# Substitutions in a minibinder against ribosomal protein uL23

The target was the bacterial large ribosomal subunit protein uL23.

Target sequence: MDPYTIVKYPLITEKSTLLGADNQYVFEVDTKANKVEIAKAVSTIFKVDVDKVRTLNVKPEQRPFGSRARKRKARKKAIVTLKAGHKIDLAI

Starting binder sequence: SSVKEEVRELIIELEALAEELDDENKKINAKIMIFFLKKYPKRENVKQVIKEARIFIKQIRRLLAKKQ

Backbone model:
Amino acid sequence: MDPYTIVKYPLITEKSTLLGADNQYVFEVDTKANKVEIAKAVSTIFKVDVDKVRTLNVKPEQRPFGSRARKRKARKKAIVTLKAGHKIDLAI
Amino acid sequence: SSVKEEVRELIIELEALAEELDDENKKINAKIMIFFLKKYPKRENVKQVIKEARIFIKQIRRLLAKKQ
Repeated sequence: MDPYTIVKYPLITEKSTLLGADNQYVFEVDTKANKVEIAKAVSTIFKVDVDKVRTLNVKPEQRPFGSRARKRKARKKAIVTLKAGHKIDLAI
Repeated sequence: SSVKEEVRELIIELEALAEELDDENKKINAKIMIFFLKKYPKRENVKQVIKEARIFIKQIRRLLAKKQ
């Protein structure tokens, strides 16, 4: 499976940036990807060893009263912890 | 302007801002964002990548303005 189908884009907020001190990074990921697939994808993309992955399922947002409630696409976030001594090194 | 041009402009801006950052974690996050912008210029999620990039740029600019 294409690693970029699994790992969609980074989620960079003030809070998620603080996780970088603990070697942790947050990504939007495919909703059908499991922790093993996410770890493999991150390892492939960034050439790093992954220690663990935590996932969070984001519930679809509902519309305010006065319109029909519409189901939005479910989203999944992953908090990826890199192995100690590993850091992301991107050739840009 | 097109999505391609918008992505290109964001990459240039992020590269310039990243050089001014002192925080290594913020520099790494800028490099990660640039990486995804370069990989997804025409993919379905490019609009979300652009949105995330603009939020991050705004945060960086606010930080740098306080240092002056």

All structures and binding effects below are model predictions, and experiments might show otherwise.

## Trial 1: K26Y+F36W

K26Y+F36W gave a predicted gain and became the current lead. In the binder's second helix, Tyr26 lay against target Thr17, as lysine had. Trp36 kept phenylalanine's contacts with target Val7 through Pro10, Phe27 and Phe46, reached Tyr4 and Ile45, and hydrogen-bonded to the Lys8 backbone. The larger ring may have helped, but the substitutions were not tested separately.

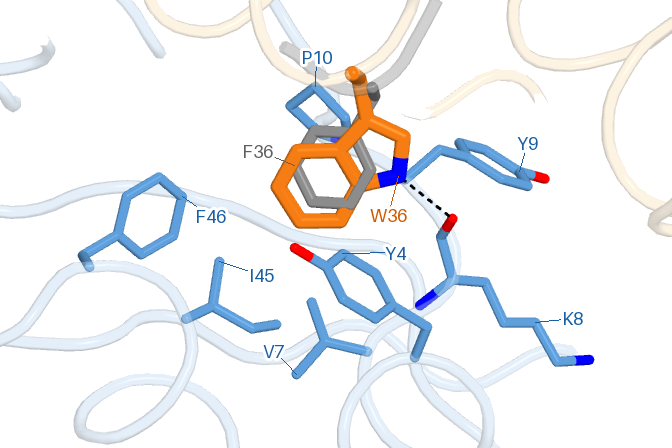
F36W beside target Tyr4, Lys8 and Phe46, with the old side chain gray, the new one orange and target residues blue. The close-ups each come from a single predicted structure, whose polar contacts are dashed; the description keeps to bonds found in a majority of the models.

## Trial 2: N25S+I32W+K39M+N45Y

Predicted affinity decreased sharply, and the set was discarded. The binder could no longer be placed reliably on the target. Its Ile32 had occupied a hydrophobic patch including target Pro10, Tyr25 and Phe46, where tryptophan may be too bulky, although the other substitutions could have contributed.

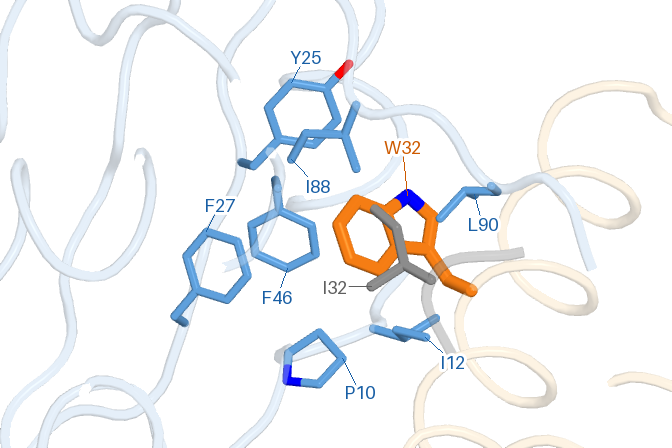
I32W with target Pro10, Tyr25, Phe46 and Ile88.

## Trial 3: N29I+V49F

A large predicted loss ruled out this pair. Binder Ile29 touched target Ile12 and Thr17 without asparagine's hydrogen bond to the latter. In the third helix, Phe49 extended from target Tyr9 to Pro10, while binder Trp36 lost target Phe27, possibly reflecting crowding between the rings.

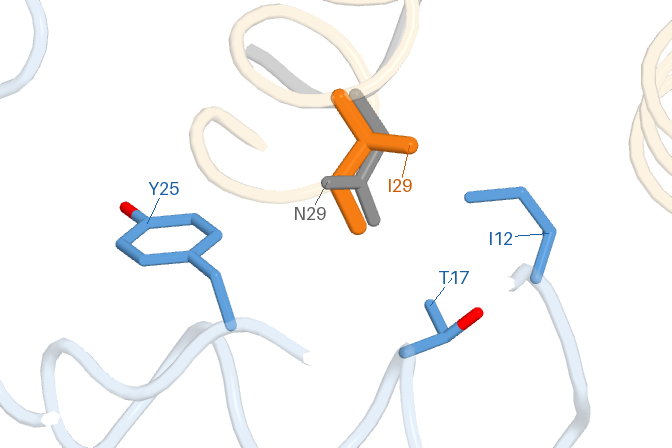
N29I near target Ile12, Thr17 and Tyr25.

## Trial 4: I28G+N29T+I34Y+R43Y

Predicted affinity was essentially unchanged, so the current lead stayed. Binder Gly28 and Thr29 only grazed the target, Tyr34 kept the contact with target Ile92, and Tyr43 gave up a salt bridge to target Asp2. Position 29 again lacked its hydrogen bond, suggesting that the bond was dispensable.

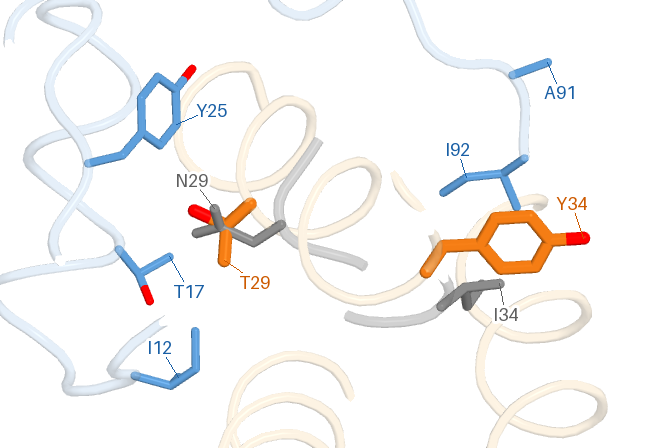
N29T and I34Y with target Ile12, Thr17 and Ile92.

## Trial 5: K31F+N45E

This pair produced a predicted loss and was dropped. Binder Phe31 added target Leu90 to lysine's contact with Ile92, and Glu45 remained marginal, near target Lys8. Binder Gln59 lost its hydrogen bond to the target Ile12 backbone, but so it had in the neutral trial 4, leaving the cause unclear.

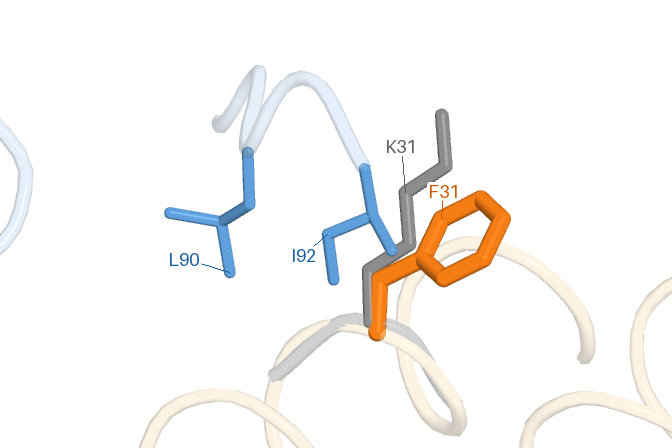
K31F beside target Leu90 and Ile92.

## Trial 6: I28L+F56M

Predicted affinity decreased, and neither substitution was kept. Binder Leu28 reached target Ile88 as well as Tyr25. Met56 still met target Ile12, but nearby binder Gln59 lost contacts with Ile12 and Glu14. A flexible methionine may support this end of the interface less well than phenylalanine.

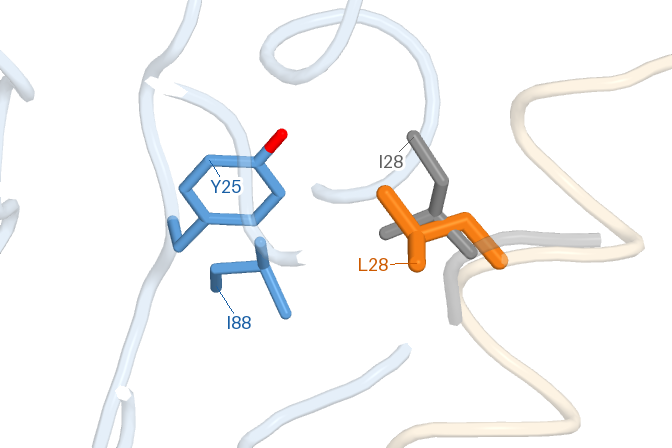
I28L against target Tyr25 and Ile88.

## Trial 7: M33L+R43E

The prediction hardly moved, and the current lead was retained. Binder Leu33 preserved methionine's hydrophobic contact with target Ile12. Glu43 removed the salt bridge to target Asp2, which, as in trial 4, appeared nonessential.

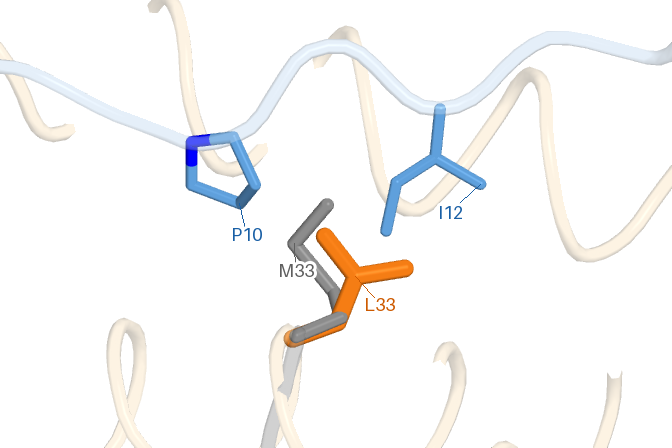
M33L near target Pro10 and Ile12.

## Trial 8: I34L+E52P

The result was a predicted loss, and the pair was set aside. Binder Leu34 no longer held target Ile92, nor did Pro52 hold target Tyr9. Proline lacks a backbone amide hydrogen and may also have distorted the third helix.

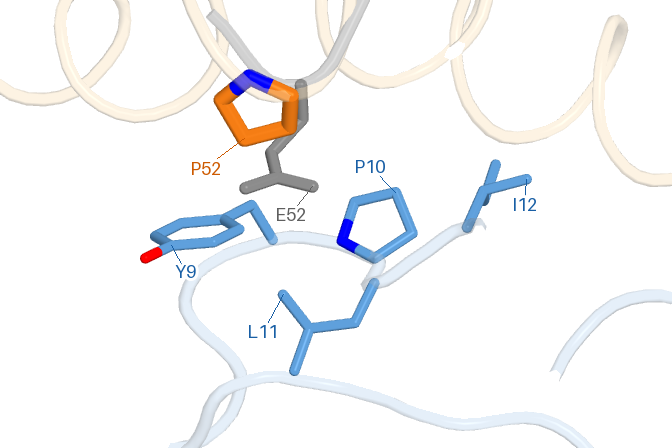
E52P beside target Tyr9 through Ile12.

## Trial 9: K39T+F56H

These substitutions decreased predicted affinity and were not adopted. Thr39, in a binder loop, still touched target Tyr4, and His56 still touched target Ile12. The contacts offer little explanation, though polar histidine may suit that aliphatic partner less well than phenylalanine.

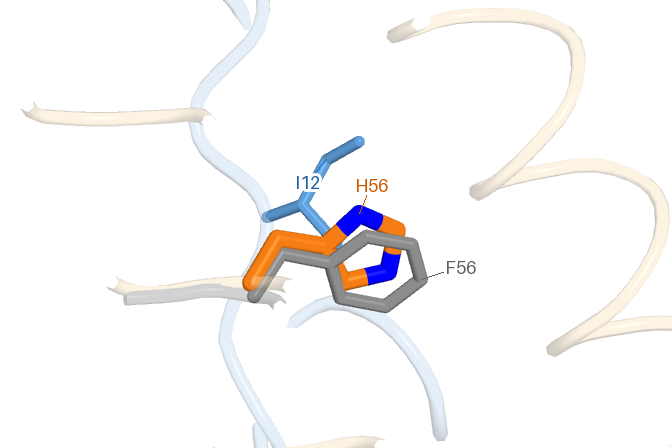
F56H against target Ile12.

## Trial 10: N25L+N29H+K39N+Q59L

Predicted affinity increased, making this the current lead. Binder Leu25 spread from target Gly20 onto Ala21, while His29 gave up the hydrogen bond to target Thr17 but added Tyr25. Leu59 stayed against target Thr13 and Glu14 without glutamine's backbone hydrogen bonds, and Asn39 had no persistent contact. Broader packing may have outweighed the lost polar interactions, but no single substitution can be credited.

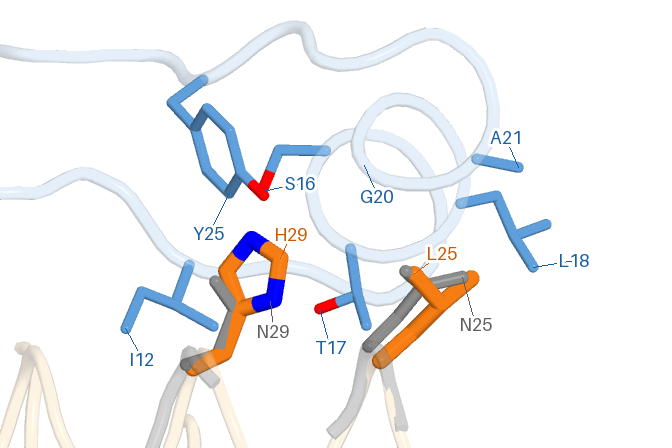
N29H and N25L with target Ile12, Thr17, Gly20, Ala21 and Tyr25.

## Trial 11: F35V+W36F

A predicted gain followed, and this variant became the current lead. Binder Val35 touched target Phe46 in addition to Tyr4 and Leu90. The restored Phe36 surrendered target Ile45 and the Lys8 backbone hydrogen bond but kept its other partners. Smaller neighbors may have let the helix settle better, since binder Leu25, Ile28 and Lys31 also gained contacts. Tryptophan was therefore not required, and Tyr26 may have mattered in trial 1.

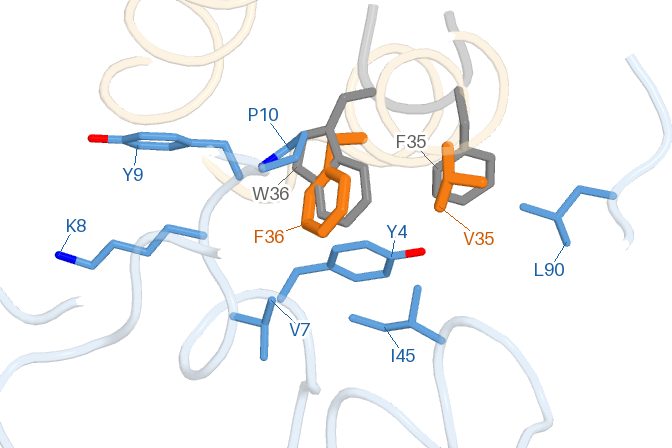
W36F and F35V with target Tyr4, Tyr9, Pro10 and Leu90.

## Trial 12: I28T+Q48G

No appreciable change was predicted, and the current lead stood. Binder Thr28 and Gly48 largely withdrew from target Tyr25 and Tyr9, respectively, suggesting that the original side chains contributed little.

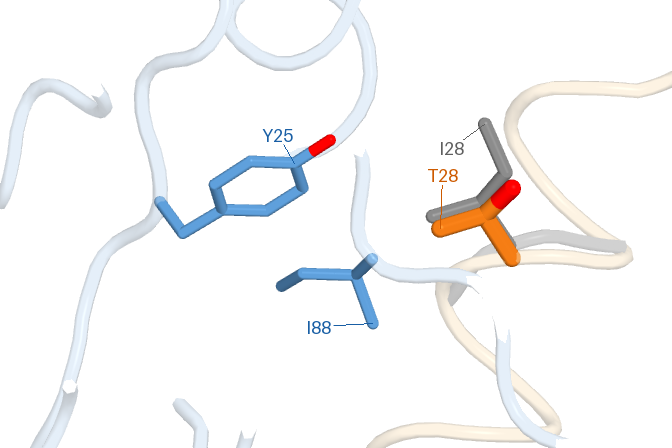
I28T near target Tyr25 and Ile88.

## Trial 13: F36L+E52I

This pair brought a large predicted loss and was rejected. Binder Leu36 retained target Tyr9, Pro10 and Phe46 but lost Tyr4, Val7, Lys8 and Phe27. Ile52 still met target Tyr9. Leucine probably underfilled a pocket suited to an aromatic ring, though removing Glu52 may also have hurt.

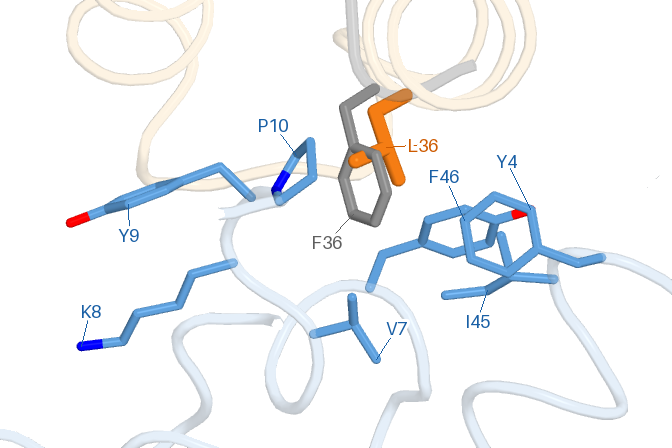
F36L with target Tyr4, Val7 through Pro10, and Phe46.

## Trial 14: I28T+K66R

Predicted affinity held level, so the pair was not carried forward. Binder Thr28 again only brushed target Tyr25 and Ile88. Arg66 formed a new salt bridge with target Glu14 without evident benefit, perhaps because water competes for charges near the binder's terminus.

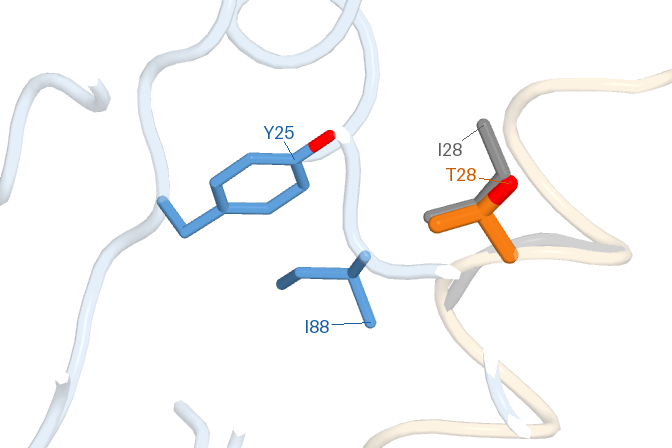
I28T beside target Tyr25 and Ile88.

## Trial 15: E44G+V49L

The predicted effect was neutral, leaving the current lead in place. Binder position 44 had no lasting target contact before or after, and Leu49 touched target Tyr9 more lightly than valine had. Both changes appeared tolerable.

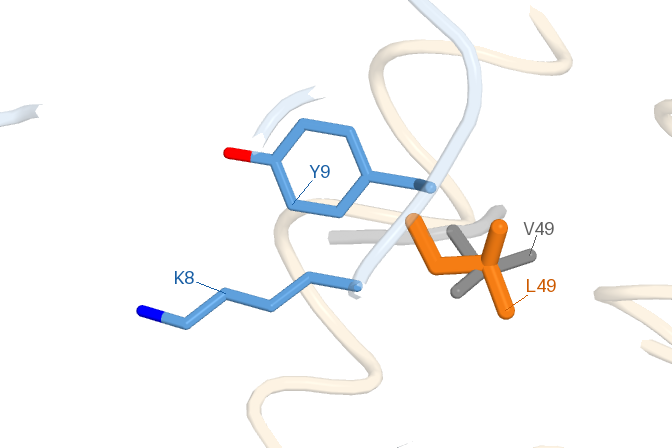
V49L near target Lys8 and Tyr9.

## Trial 16: M33Y+E52Q

Predicted affinity decreased steeply, and the pair was discarded. Binder Tyr33 kept target Pro10 and Ile12, and Gln52 kept target Tyr9. However, binder Ile28 and Val35 lost target Tyr25 and Leu90, respectively, so the bulky tyrosine may have nudged the second helix.

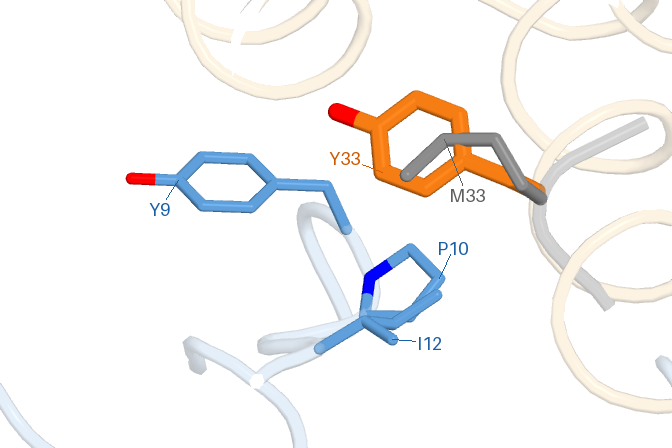
M33Y with target Tyr9, Pro10 and Ile12.

## Trial 17: I28T+V35N

Neither gain nor loss was predicted, and the current lead remained. Binder Thr28 again loosened its contact with target Tyr25. Asn35 lost target Phe46 but hydrogen-bonded to Tyr4, a possible compensation suggesting that this position accepts a small polar residue.

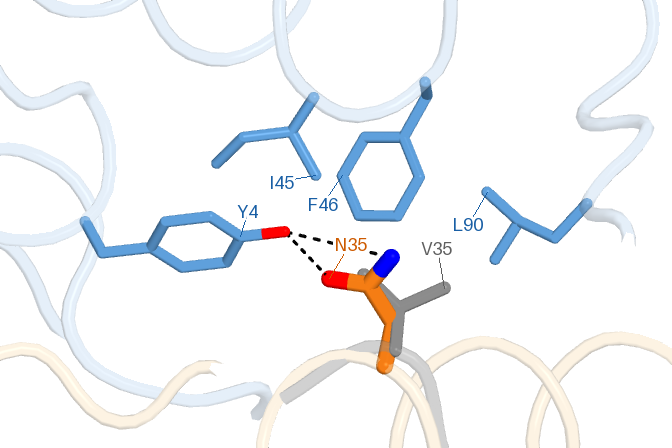
V35N with target Tyr4, Phe46 and Leu90.

## Trial 18: E15D+M33L

A large predicted loss eliminated this pair. Binder Leu33 retained target Pro10 and Ile12, while Asp15, in the first helix, came just within reach of target Ile92. These contacts do not explain the loss. M33L was tolerated in trial 7, pointing either to aspartate's poor helix propensity or to a different fit of leucine in the current lead.

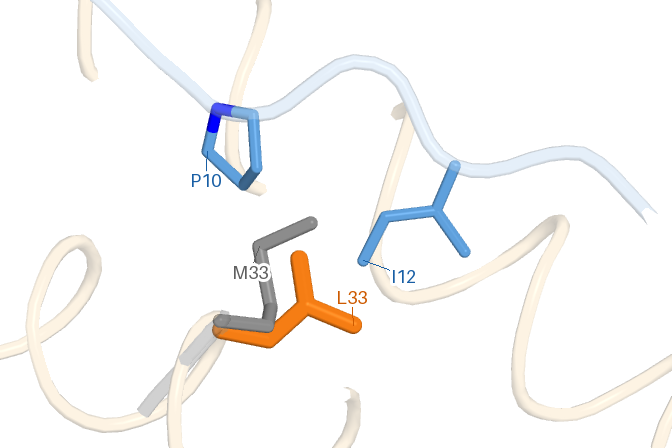
M33L against target Pro10 and Ile12.

## Trial 19: I28Q+E52Q

Predicted affinity decreased, and the substitutions were not retained. Binder Gln28 added a hydrogen bond to target Tyr25, and Gln52 stayed on target Tyr9. Position 28 had tolerated glycine and threonine, whereas every replacement of Glu52 accompanied a predicted loss. The glutamate may therefore matter, though it was never changed alone.

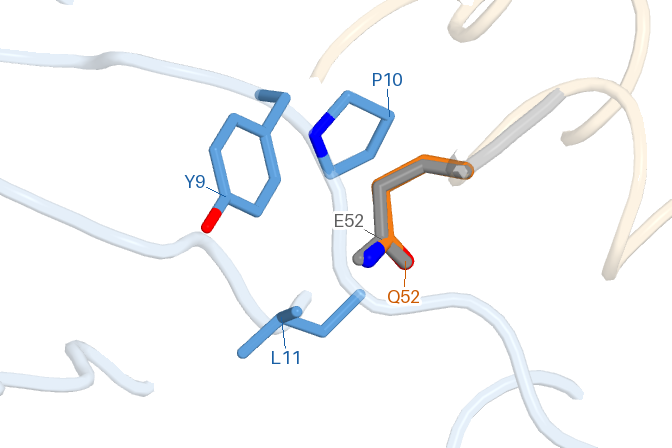
E52Q beside target Tyr9, Pro10 and Leu11.

## Final design

The best design came from trial 11, with a confidently modelled interface and a large predicted gain over the start. It carried N25L+K26Y+N29H+F35V+K39N+Q59L, with position 36 back to phenylalanine. In its final model, binder Asn39 hydrogen-bonded to target Tyr4.

Final binder sequence: SSVKEEVRELIIELEALAEELDDELYKIHAKIMIVFLKNYPKRENVKQVIKEARIFIKLIRRLLAKKQ

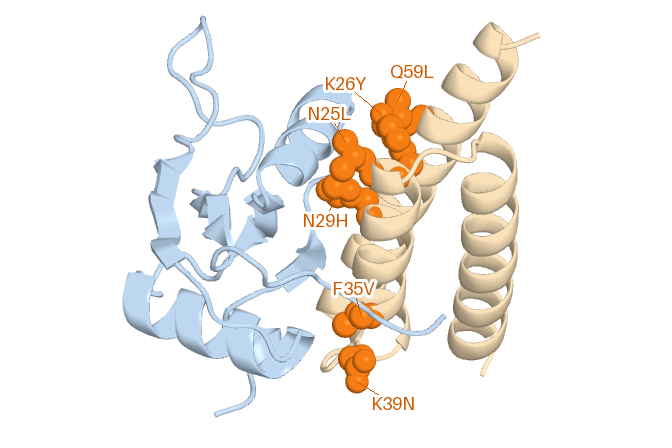
The final complex, with the target pale blue, the binder pale orange and side chains that differ from the start as orange spheres.

## What the predictions favor against uL23

The predictions favored a largely hydrophobic face on the binder's second helix. Position 36 called for an aromatic ring against target Val7 through Pro10, Phe27 and Phe46, with a small neighbor at 35 in the best design. Medium-sized nonpolar Ile32 and Met33 covered the surface around target Pro10, while Leu25, Tyr26 and His29 gathered around target Thr17. On the third helix, the favored residues were Glu52 at target Tyr9, Phe56 at Ile12 and Leu59 at Thr13 and Glu14. Binder positions 28, 43, 44 and 48 appeared more permissive.

Because substitutions were always combined, individual effects remain inferences. The predictions argued against large aromatics at binder positions 32, 33 and 49, leucine at 36, aspartate at 15, and replacing Glu52 or Phe56. Extra hydrogen bonds or peripheral salt bridges did not reliably increase predicted affinity.